Biochemist: The target is the DJ-1/PfpI domain-containing protein from Bacteria candidate phyla, with this sequence: MANKKILLMIAGQEFQPIEYGHTKKVLEDNDIEVVTGSNVSGQAYATDGSVVHVNMVIPEIDMDLFDGIFLIGGAGALKSLDNGDVYNLLRTAEHEDKPYGAICVSPRILARAGVLAGKRATGWDEDEKLASIFEEYDVDYIHEPVVVDGNVVTARGPKQAEEFGKAIVRIVK
The starting design is a 74-residue minibinder: RPLLPPADFGGLDPEIRAVFYAFGDRNRAAWLAFYEEYGDLPDDEYYRKYAELTEELHSDFDEYREEFDAFFAQ

Predicted starting complex, target first:
Amino acid sequence: MANKKILLMIAGQEFQPIEYGHTKKVLEDNDIEVVTGSNVSGQAYATDGSVVHVNMVIPEIDMDLFDGIFLIGGAGALKSLDNGDVYNLLRTAEHEDKPYGAICVSPRILARAGVLAGKRATGWDEDEKLASIFEEYDVDYIHEPVVVDGNVVTARGPKQAEEFGKAIVRIVK
Amino acid sequence: RPLLPPADFGGLDPEIRAVFYAFGDRNRAAWLAFYEEYGDLPDDEYYRKYAELTEELHSDFDEYREEFDAFFAQ
């Protein structure tokens, strides 16, 4: 039986290590292969000083290799992952009807990519900017910790990392 | 609870490496204490405390961002 293969995207610096570590563990505990992608090659540095190995840098990523793509948050995500190359990966996943999602600040990246238009979603909102971003990009902001809309999973932050991962498992399997 | 191992900066210049280990040790300890003390708070309170600690620790990281960028770019 071939395992599903999921791309987890992290910022090269200041990705959220709870979001990454718990999501990855839940996926792997359910026989889903995880590949870590980033804007940097080699190693990425988390907000708590942890360093993880990066399997693929963005130019190497071909969505044909993956059954879904999910963006990890953290203070560095908007600086490193909020760009046209990542938008194109997300749009490809949407076009091919593959699961996608984001946690923490990273649902904003999905919104800007246009892949949340007409969908229900949530995210980190402690700076009180999420509602206006979601309105601008036609996203139905649901004030819940985790929101699933079809193939799309969004979550508020690190406290929901395990639930985020479990939602991904349910969609992918 | 954090699941990731501490950083290994074995390839850095020893003086810079010592600084990065010190920041890593402090940040890791601060987040572990945070999760132990605040992990069971209702979400709104948890995220308010989370944002406060994030701001406190992020400013120190920004001070060395150029050094990190140069190291990881190679």
Structures and binding effects alike are computed here; nothing we discuss has been measured. The first mutant is P6A/F61H. Pro6 sits in the binder's N-terminal loop and has no steady target contact. Phe61, on the long second helix, packs against the target's Gln13, Glu14 and Tyr45. What do the two swaps do?

Structural biologist: Together they are predicted to be strongly damaging, so the starting design remains the baseline. The model can't place this mutant with confidence, which leaves no new contacts to read. Nothing here shows which swap is to blame.

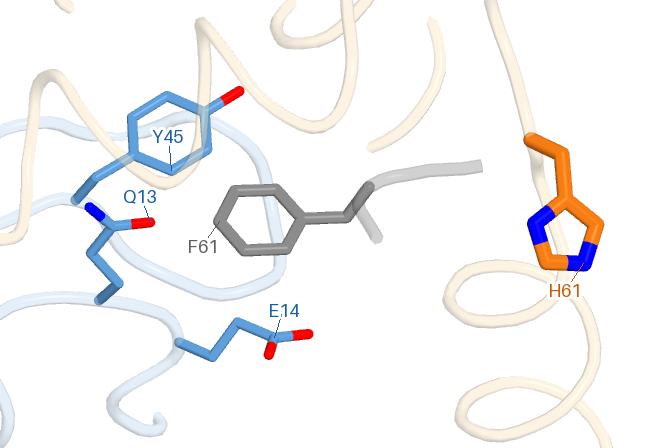
F61H, with the old side chain in gray, the new one in orange and the target's Gln13, Glu14 and Tyr45 in blue, the mutant laid onto the earlier pose. Here and below, any dashes link polar atoms that lie close in one sampled model; the description keeps to bonds found in a majority of the models.

Biochemist: Next is G24Y/Y35I, both on the binder's first helix. Gly24 just grazes the target's Tyr45, Asp48 and Gly49, while Tyr35 packs on its Ile18. How does this mutant fare?

Structural biologist: It is much less likely to bind, by the model, and the baseline doesn't change. Again there is no trustworthy pose. Tyrosine is far bulkier than glycine, so a clash at position 24 is a reasonable suspicion, but Y35I came along with it and may share the blame.

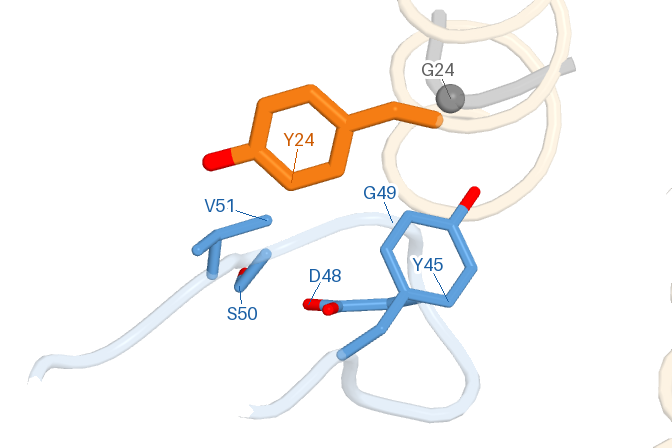
G24Y, laid onto the earlier pose, with the target's Tyr45, Asp48, Gly49, Ser50 and Val51.

Biochemist: Then D43Y/A73R, on helix 2. Asp43 packs on the target's Lys159, forms a salt bridge with it and hydrogen-bonds to Gln160. Ala73, near the C-terminus, has no steady contact. Does the interface survive?

Structural biologist: Not in the predictions: the pair is strongly damaging and the baseline stands. The mutant has no reliable pose. Tyrosine carries no negative charge to pair with Lys159, which probably matters, though A73R could contribute too.

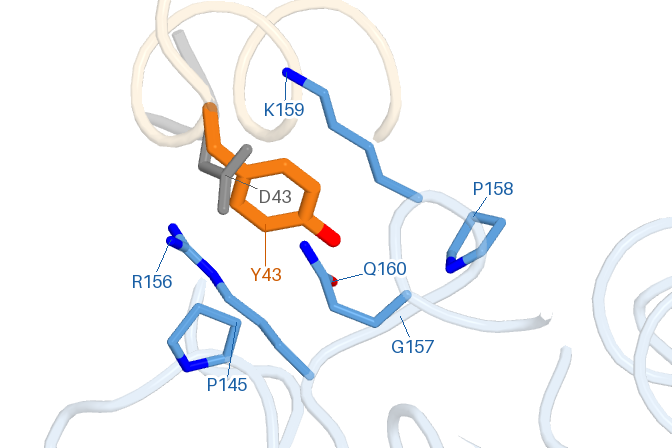
D43Y, laid onto the earlier pose, with the target's Pro145, Arg156, Gly157, Pro158, Lys159 and Gln160.

Biochemist: Now a single swap, Y46F. Tyr46 is on helix 2, where its ring packs on the target's Lys159. What does removing the hydroxyl do?

Structural biologist: It is predicted to be advantageous, so the Y46F mutant becomes the baseline. Phe46 still packs on Lys159, while the hydrogen bond from Arg1's backbone to the target's His22 disappears. The old hydroxyl had no hydrogen bond to the target, so losing it likely costs little there.

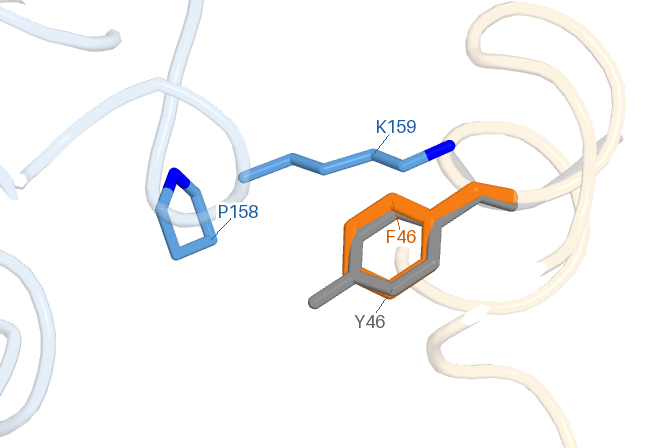
Y46F beside the target's Pro158 and Lys159.

Biochemist: On that baseline comes Y35P/Y47M/F72Y. Tyr35 now hydrogen-bonds to the target's Gln16 and packs on Ile18. Tyr47, on helix 2, packs on Trp124, Arg156, Gly157, Pro158 and Lys159. Its side chain also hydrogen-bonds to the backbone of Gly157 and Lys159, and to Gln160. Phe72, near the C-terminus, packs on Gln13 and Tyr45. What becomes of all that?

Structural biologist: Most of it goes. The mutant is predicted to be strongly damaging, and the baseline is kept. The binder shifts to a different pose, in which Pro35 packs on the target's His22, Met47 only grazes Pro158 and Tyr72 has no steady contact. Methionine has no hydroxyl to replace Tyr47's hydrogen bonds, a likely part of the loss, but the three swaps can't be separated.

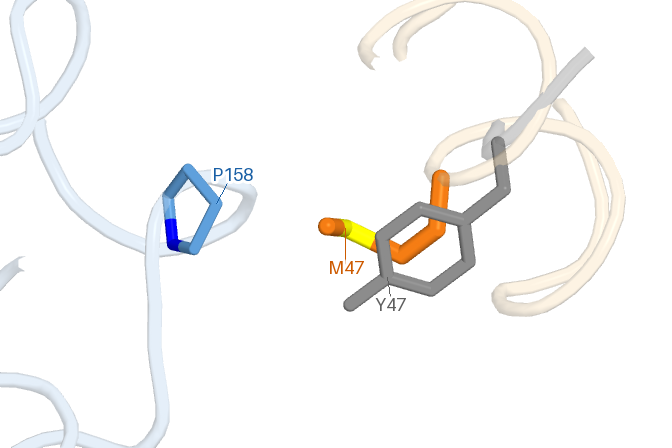
Y47M near the target's Pro158, with the old binder laid onto the new pose.

Biochemist: F61H returns, this time as F61H/F72Q. In the current baseline Phe61 has no steady contact, and Phe72 packs on the target's Gln13 and Tyr45. What do two more polar side chains do here?

Structural biologist: By the model, this mutant is more likely to bind, and it becomes the baseline. His61 hydrogen-bonds to Gln13 and packs on Gln13 and Glu14. Gln72 hydrogen-bonds to the backbone of Gly12 and Gln43 and to Gln13, and packs on Gln13, Val40 and Tyr45. Elsewhere, Leu3 now packs on the target's Gly21, Arg48 on Glu126 and Arg65 on Lys79. Polar side chains seem to suit this polar patch, though credit can't be divided between the two.

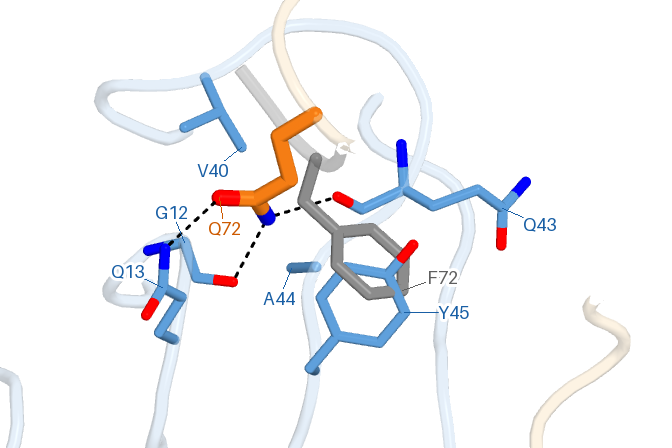
F72Q with the target's Gly12, Gln13, Val40, Gln43, Ala44 and Tyr45, the old binder laid onto the new pose.

Biochemist: Position 24 comes up again in G24A/E66D. Gly24 lightly touches the target's Asp48 and Gly49, and Glu66, on helix 2, has no steady contact. Does a smaller addition at 24 behave differently from tyrosine?

Structural biologist: This mutant is predicted to be advantageous and takes over as the baseline. Ala24 now packs on Gly49, while Asp66 still has no steady contact. A single methyl group may fill a small space that tyrosine would overfill, but E66D can't be ruled out as a contributor.

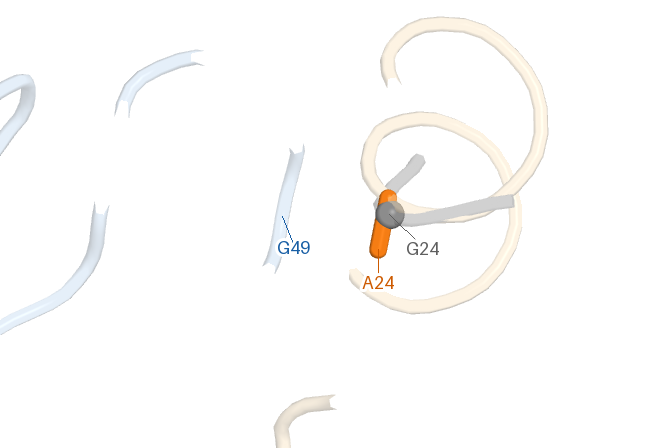
G24A beside the target's Gly49.

Biochemist: Then P5L/R28F. Pro5, in the N-terminal loop, shares a backbone-to-backbone hydrogen bond with the target's Val51. Arg28, on helix 1, has one with Asp48. Can both side chains change?

Structural biologist: The prediction is strongly damaging, and the baseline holds. No dependable pose emerges. Phenylalanine gives up arginine's positive charge near the acidic Asp48, which may hurt, but P5L is an equally open suspect.

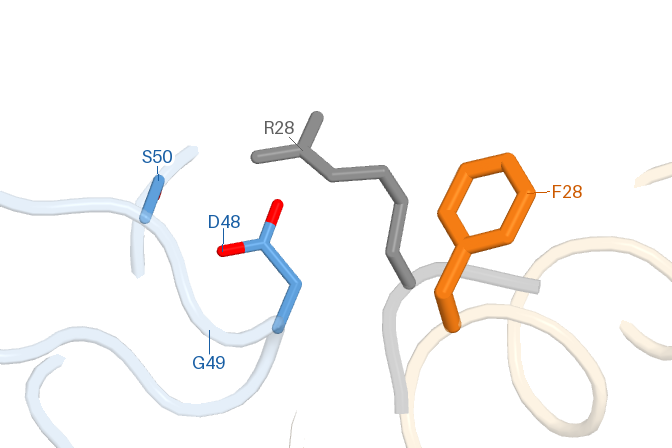
R28F, laid onto the earlier pose, with the target's Asp48, Gly49 and Ser50.

Biochemist: F46Y comes alone, putting the hydroxyl back. Phe46 packs on the target's Lys159. Does the original residue do as well in the improved design?

Structural biologist: It is less likely to bind, by the model, so Phe46 stays in the baseline. Tyr46 still packs on Lys159, so the listed contacts don't explain the drop. Perhaps the hydroxyl is a small burden where it finds no hydrogen bond. Since both swaps here were made singly, the preference for phenylalanine is cleanly isolated.

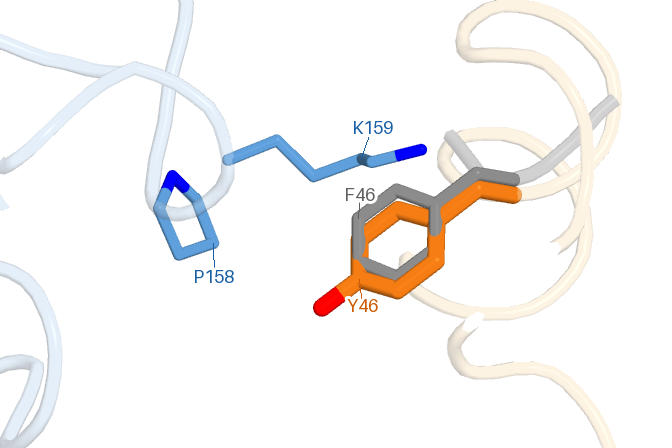
F46Y beside the target's Pro158 and Lys159.

Biochemist: The next mutant is P5G/A7P/R48A. Pro5 keeps its backbone pairing with the target's Val51. Ala7, in the same loop, packs on Tyr45 and pairs backbone to backbone with Gly49. Arg48, on helix 2, lightly touches Glu126. What happens?

Structural biologist: The set is predicted to be damaging, though not drastically, and the baseline is unchanged. Gly5 keeps the hydrogen bond with Val51 and Ala48 still grazes Glu126. Pro7, however, only brushes Tyr45, Gly49 and Val51. Proline's stiff ring may fit this stretch of loop poorly, but the predictions don't isolate it.

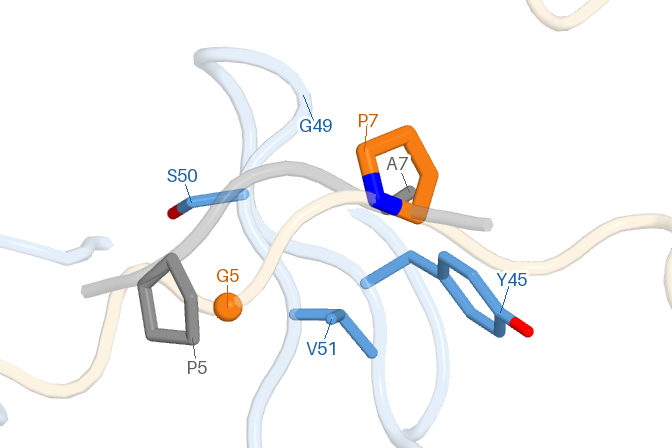
A7P and P5G with the target's Tyr45, Gly49, Ser50 and Val51.

Biochemist: P5G is tried again in P5G/I16L/T54S. Pro5 still has its backbone hydrogen bond with Val51. Ile16, on helix 1, has no steady contact, and Thr54, on helix 2, lightly touches the target's Ala75. Does the company it keeps matter?

Structural biologist: In this company the mutant is predicted to be advantageous, and it becomes the baseline. Gly5 keeps its hydrogen bond, Leu16 still has no steady contact and Ser54 still grazes Ala75. Ala7 even loses its backbone hydrogen bond with Gly49. The contacts therefore don't explain the gain, and no single swap can claim it.

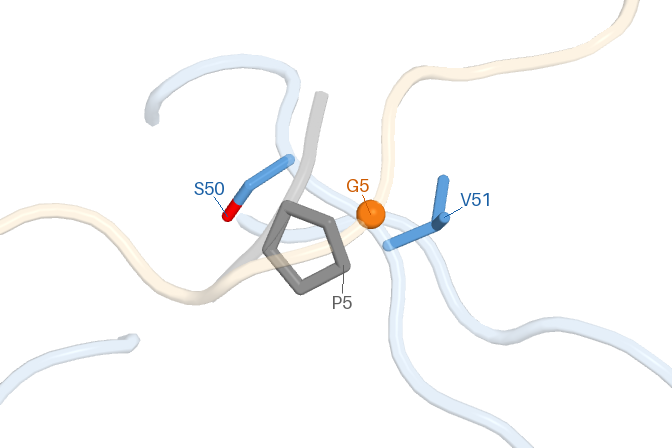
P5G with the target's Ser50 and Val51.

Biochemist: Now D8E/A24V. Asp8, in the N-terminal loop, barely reaches the target's Tyr45, and Ala24 lightly touches Asp48 and Gly49. Is there room for something larger than alanine?

Structural biologist: The mutant is predicted to be damaging, so Asp8 and Ala24 stay. Val24 does pack on Gly49, and Leu4 gains packing on Val51. Against that, Glu8 has no steady contact, Gly5 loses its hydrogen bond with Val51 and Phe68 no longer packs on Tyr45. Valine's extra bulk may disturb the fit, although D8E is not excluded.

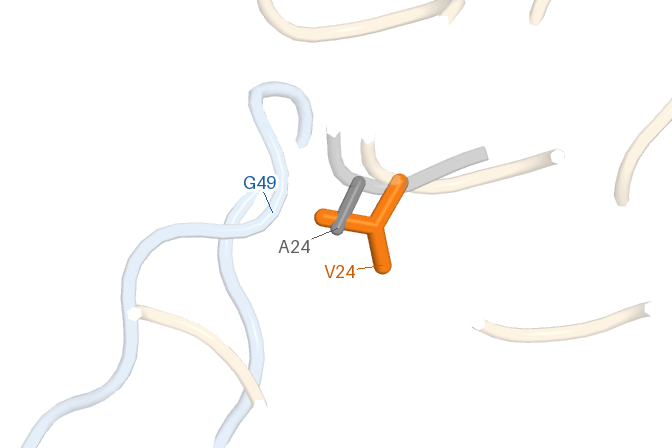
A24V beside the target's Gly49.

Biochemist: Next, R28M/Y47F/R48E. Arg28 pairs through its backbone with the target's Asp48. Tyr47 packs on Glu126, Arg156, Gly157, Pro158 and Lys159, and its side chain hydrogen-bonds to the backbone of Gly157 and Lys159 and to Gln160. Arg48 lightly touches Glu126. How does the trio do?

Structural biologist: It is predicted to be strongly damaging, and the baseline remains. The model finds no convincing placement. Glu48 would put a negative charge near the target's own Glu126, a plausible source of repulsion, but all three swaps are candidates.

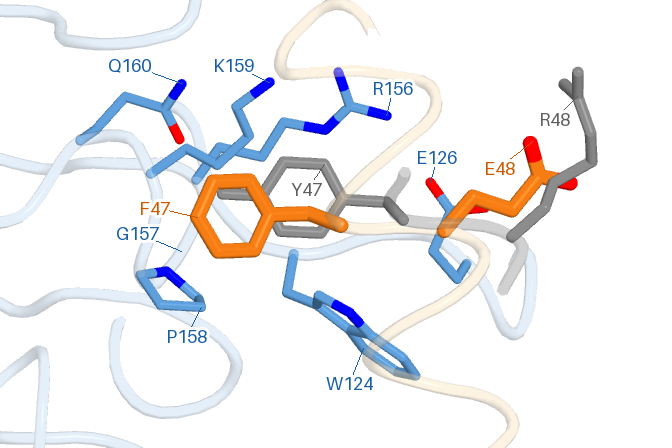
Y47F and R48E, laid onto the earlier pose, with the target's Trp124, Glu126, Arg156, Gly157, Pro158, Lys159 and Gln160.

Biochemist: And R48Y/D69N, both on helix 2? Arg48 grazes the target's Glu126, and Asp69 hydrogen-bonds to Gln13.

Structural biologist: That mutant is much less likely to bind, by the model, and the baseline keeps both residues. Its pose is too uncertain to interpret. Asparagine can also form hydrogen bonds, so the old contacts don't readily explain so large a loss.

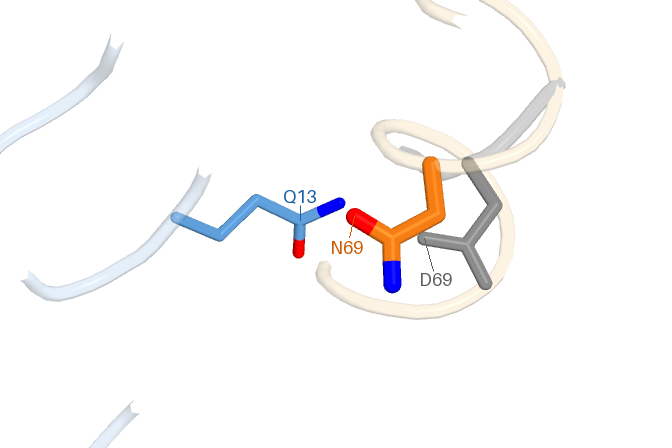
D69N, laid onto the earlier pose, beside the target's Gln13.

Biochemist: G5P/D43Y/Y47F restores the original proline and changes two helix 2 residues. Gly5 pairs through its backbone with the target's Val51. Asp43 has its salt bridge to Lys159 and hydrogen bond to Gln160. Tyr47 has the same packing and hydrogen bonds as before. What is the result?

Structural biologist: Strongly damaging, according to the predictions, with no change of baseline and no reliable pose. Tyr43 lacks the charge for the salt bridge and Phe47 lacks the hydroxyl for the hydrogen bonds, so losses at this end of the interface are a fair inference. The share due to each swap is unknown.

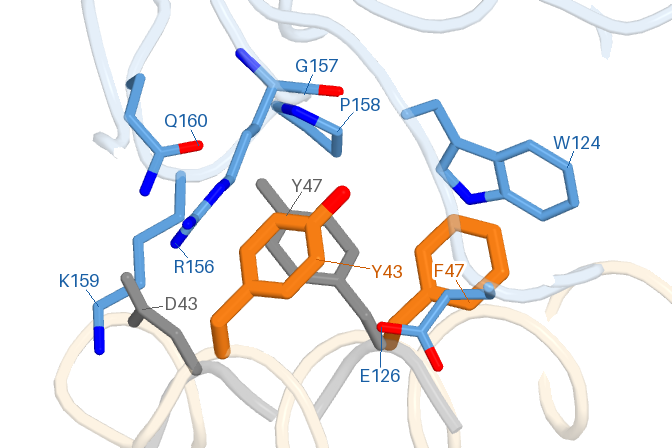
Y47F and D43Y with the target's Trp124, Glu126, Arg156, Gly157, Pro158, Lys159 and Gln160.

Biochemist: Then Y47K/D69Q/Q72W, spread along helix 2. Tyr47's contacts are unchanged, and Asp69 hydrogen-bonds to the target's Gln13. Gln72 hydrogen-bonds to Gln13 and to the backbone of Gly12 and Gln43, and packs on Gln13 and Tyr45. Are the replacements tolerated?

Structural biologist: No, the combination is predicted to be strongly damaging, and the baseline stays put. The binder can't be positioned with confidence. Lys47 would bring a positive charge close to the target's Arg156 and Lys159, which is probably unfavorable, but the other two swaps may also cost something.

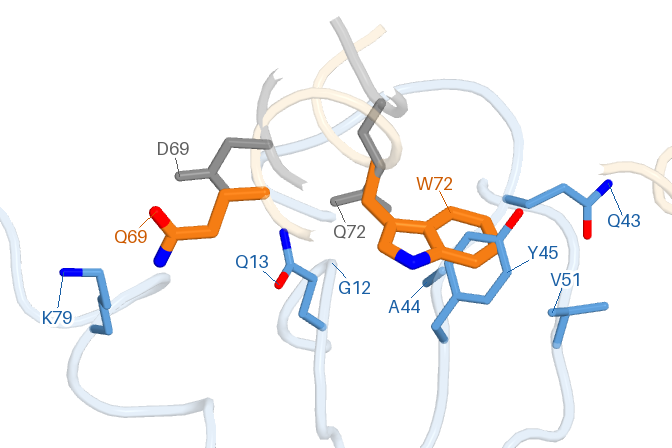
Q72W and D69Q, laid onto the earlier pose, with the target's Gly12, Gln13, Gln43, Ala44, Tyr45, Val51 and Lys79.

Biochemist: P6F/L41G changes two loops. Pro6 barely meets the target's Val51, and Leu41, in the loop before helix 2, hydrogen-bonds to Lys159 through its backbone. What then?

Structural biologist: The model rates this mutant much less likely to bind, and the baseline is retained. No firm pose is available. Phenylalanine may be too large beside Val51. Glycine still has a backbone that could hydrogen-bond, so the contact at 41 doesn't by itself explain a loss there.

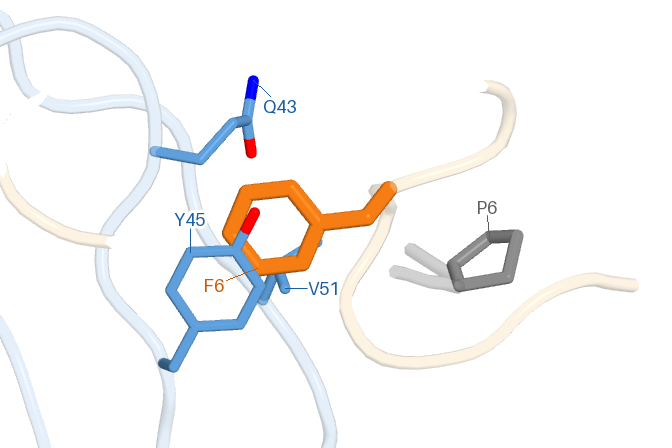
P6F, laid onto the earlier pose, with the target's Gln43, Tyr45 and Val51.

Biochemist: Last, H58M/H61K. His58, on helix 2, hydrogen-bonds to the target's Glu14 and packs on Glu14 and Ala75. His61 hydrogen-bonds to Gln13 and packs on Gln13 and Glu14. Can other side chains take over?

Structural biologist: They are predicted to be strongly damaging, so the baseline keeps both histidines. Met58 packs only on Ala75 and Lys61 just skims Glu14. Tyr47 also loses its packing on Glu126, Arg65 on Lys79 and Phe71 on Tyr45. Methionine is a poor substitute for a hydrogen-bonding histidine beside Glu14, which likely contributes, but H61K is not separated from it.

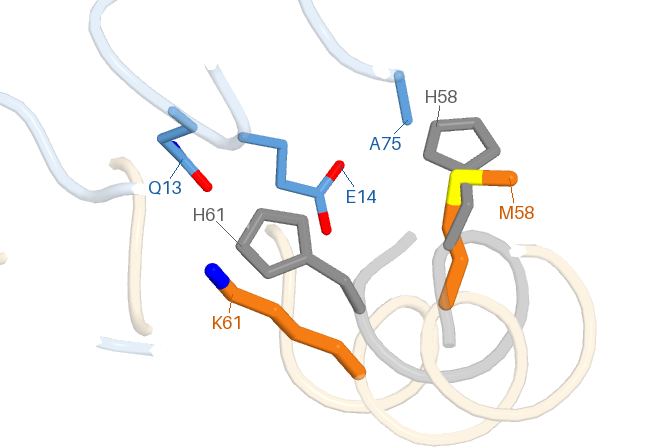
H58M and H61K with the target's Gln13, Glu14 and Ala75.

Biochemist: Which design is best overall, then?

Structural biologist: The P5G/I16L/T54S mutant, which also carries Y46F, F61H, F72Q, G24A and E66D. It is predicted to be a large improvement on the start, with a confidently modelled interface. Its sequence is: RPLLGPADFGGLDPELRAVFYAFADRNRAAWLAFYEEYGDLPDDEFYRKYAELSEELHSDHDEYRDEFDAFQAQ

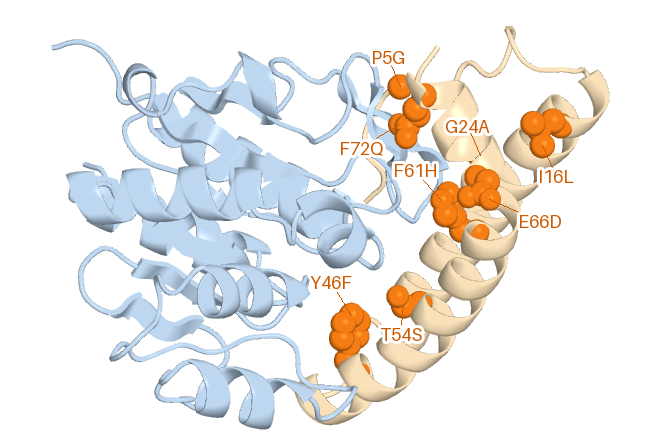
The whole final complex, with the target in pale blue, the binder in pale orange and the side chains that differ from the start as orange spheres.

Biochemist: So what does this target want from a binder?

Structural biologist: The predictions favor three groups of contacts. Around the target's Arg156 to Gln160, they favor an acid at 43 for Lys159, tyrosine at 47 for packing and hydrogen bonds, and phenylalanine at 46. Only the last is isolated. Every mutant that changed 43 or 47 fared much worse, but always with other swaps. Asp44, which forms a salt bridge with Arg156, was never varied.

Around Gln13, Glu14 and Tyr45, they favor hydrogen-bonding side chains: histidine at 58 and 61, aspartate at 69 and glutamine at 72. Arg65 adds a salt bridge to Glu14, while Phe68 and Phe71 pack on Tyr45; those three were never swapped.

Along Asp48 to Val51, helix 1 appears to need a small residue at 24, with alanine the best seen, and arginine at 28. Glycine at 5 is compatible with the best design, and its contact there is made by backbone.

Biochemist: And what should be avoided?

Structural biologist: Bulk at 24, loss of the acid at 43 or of the tyrosine at 47, and greasy or positively charged replacements for the histidines at 58 and 61. Phenylalanine at 6 and proline at 7 also look risky. Apart from position 46, these cautions rest on combined swaps, so they are best treated as leads to test one at a time.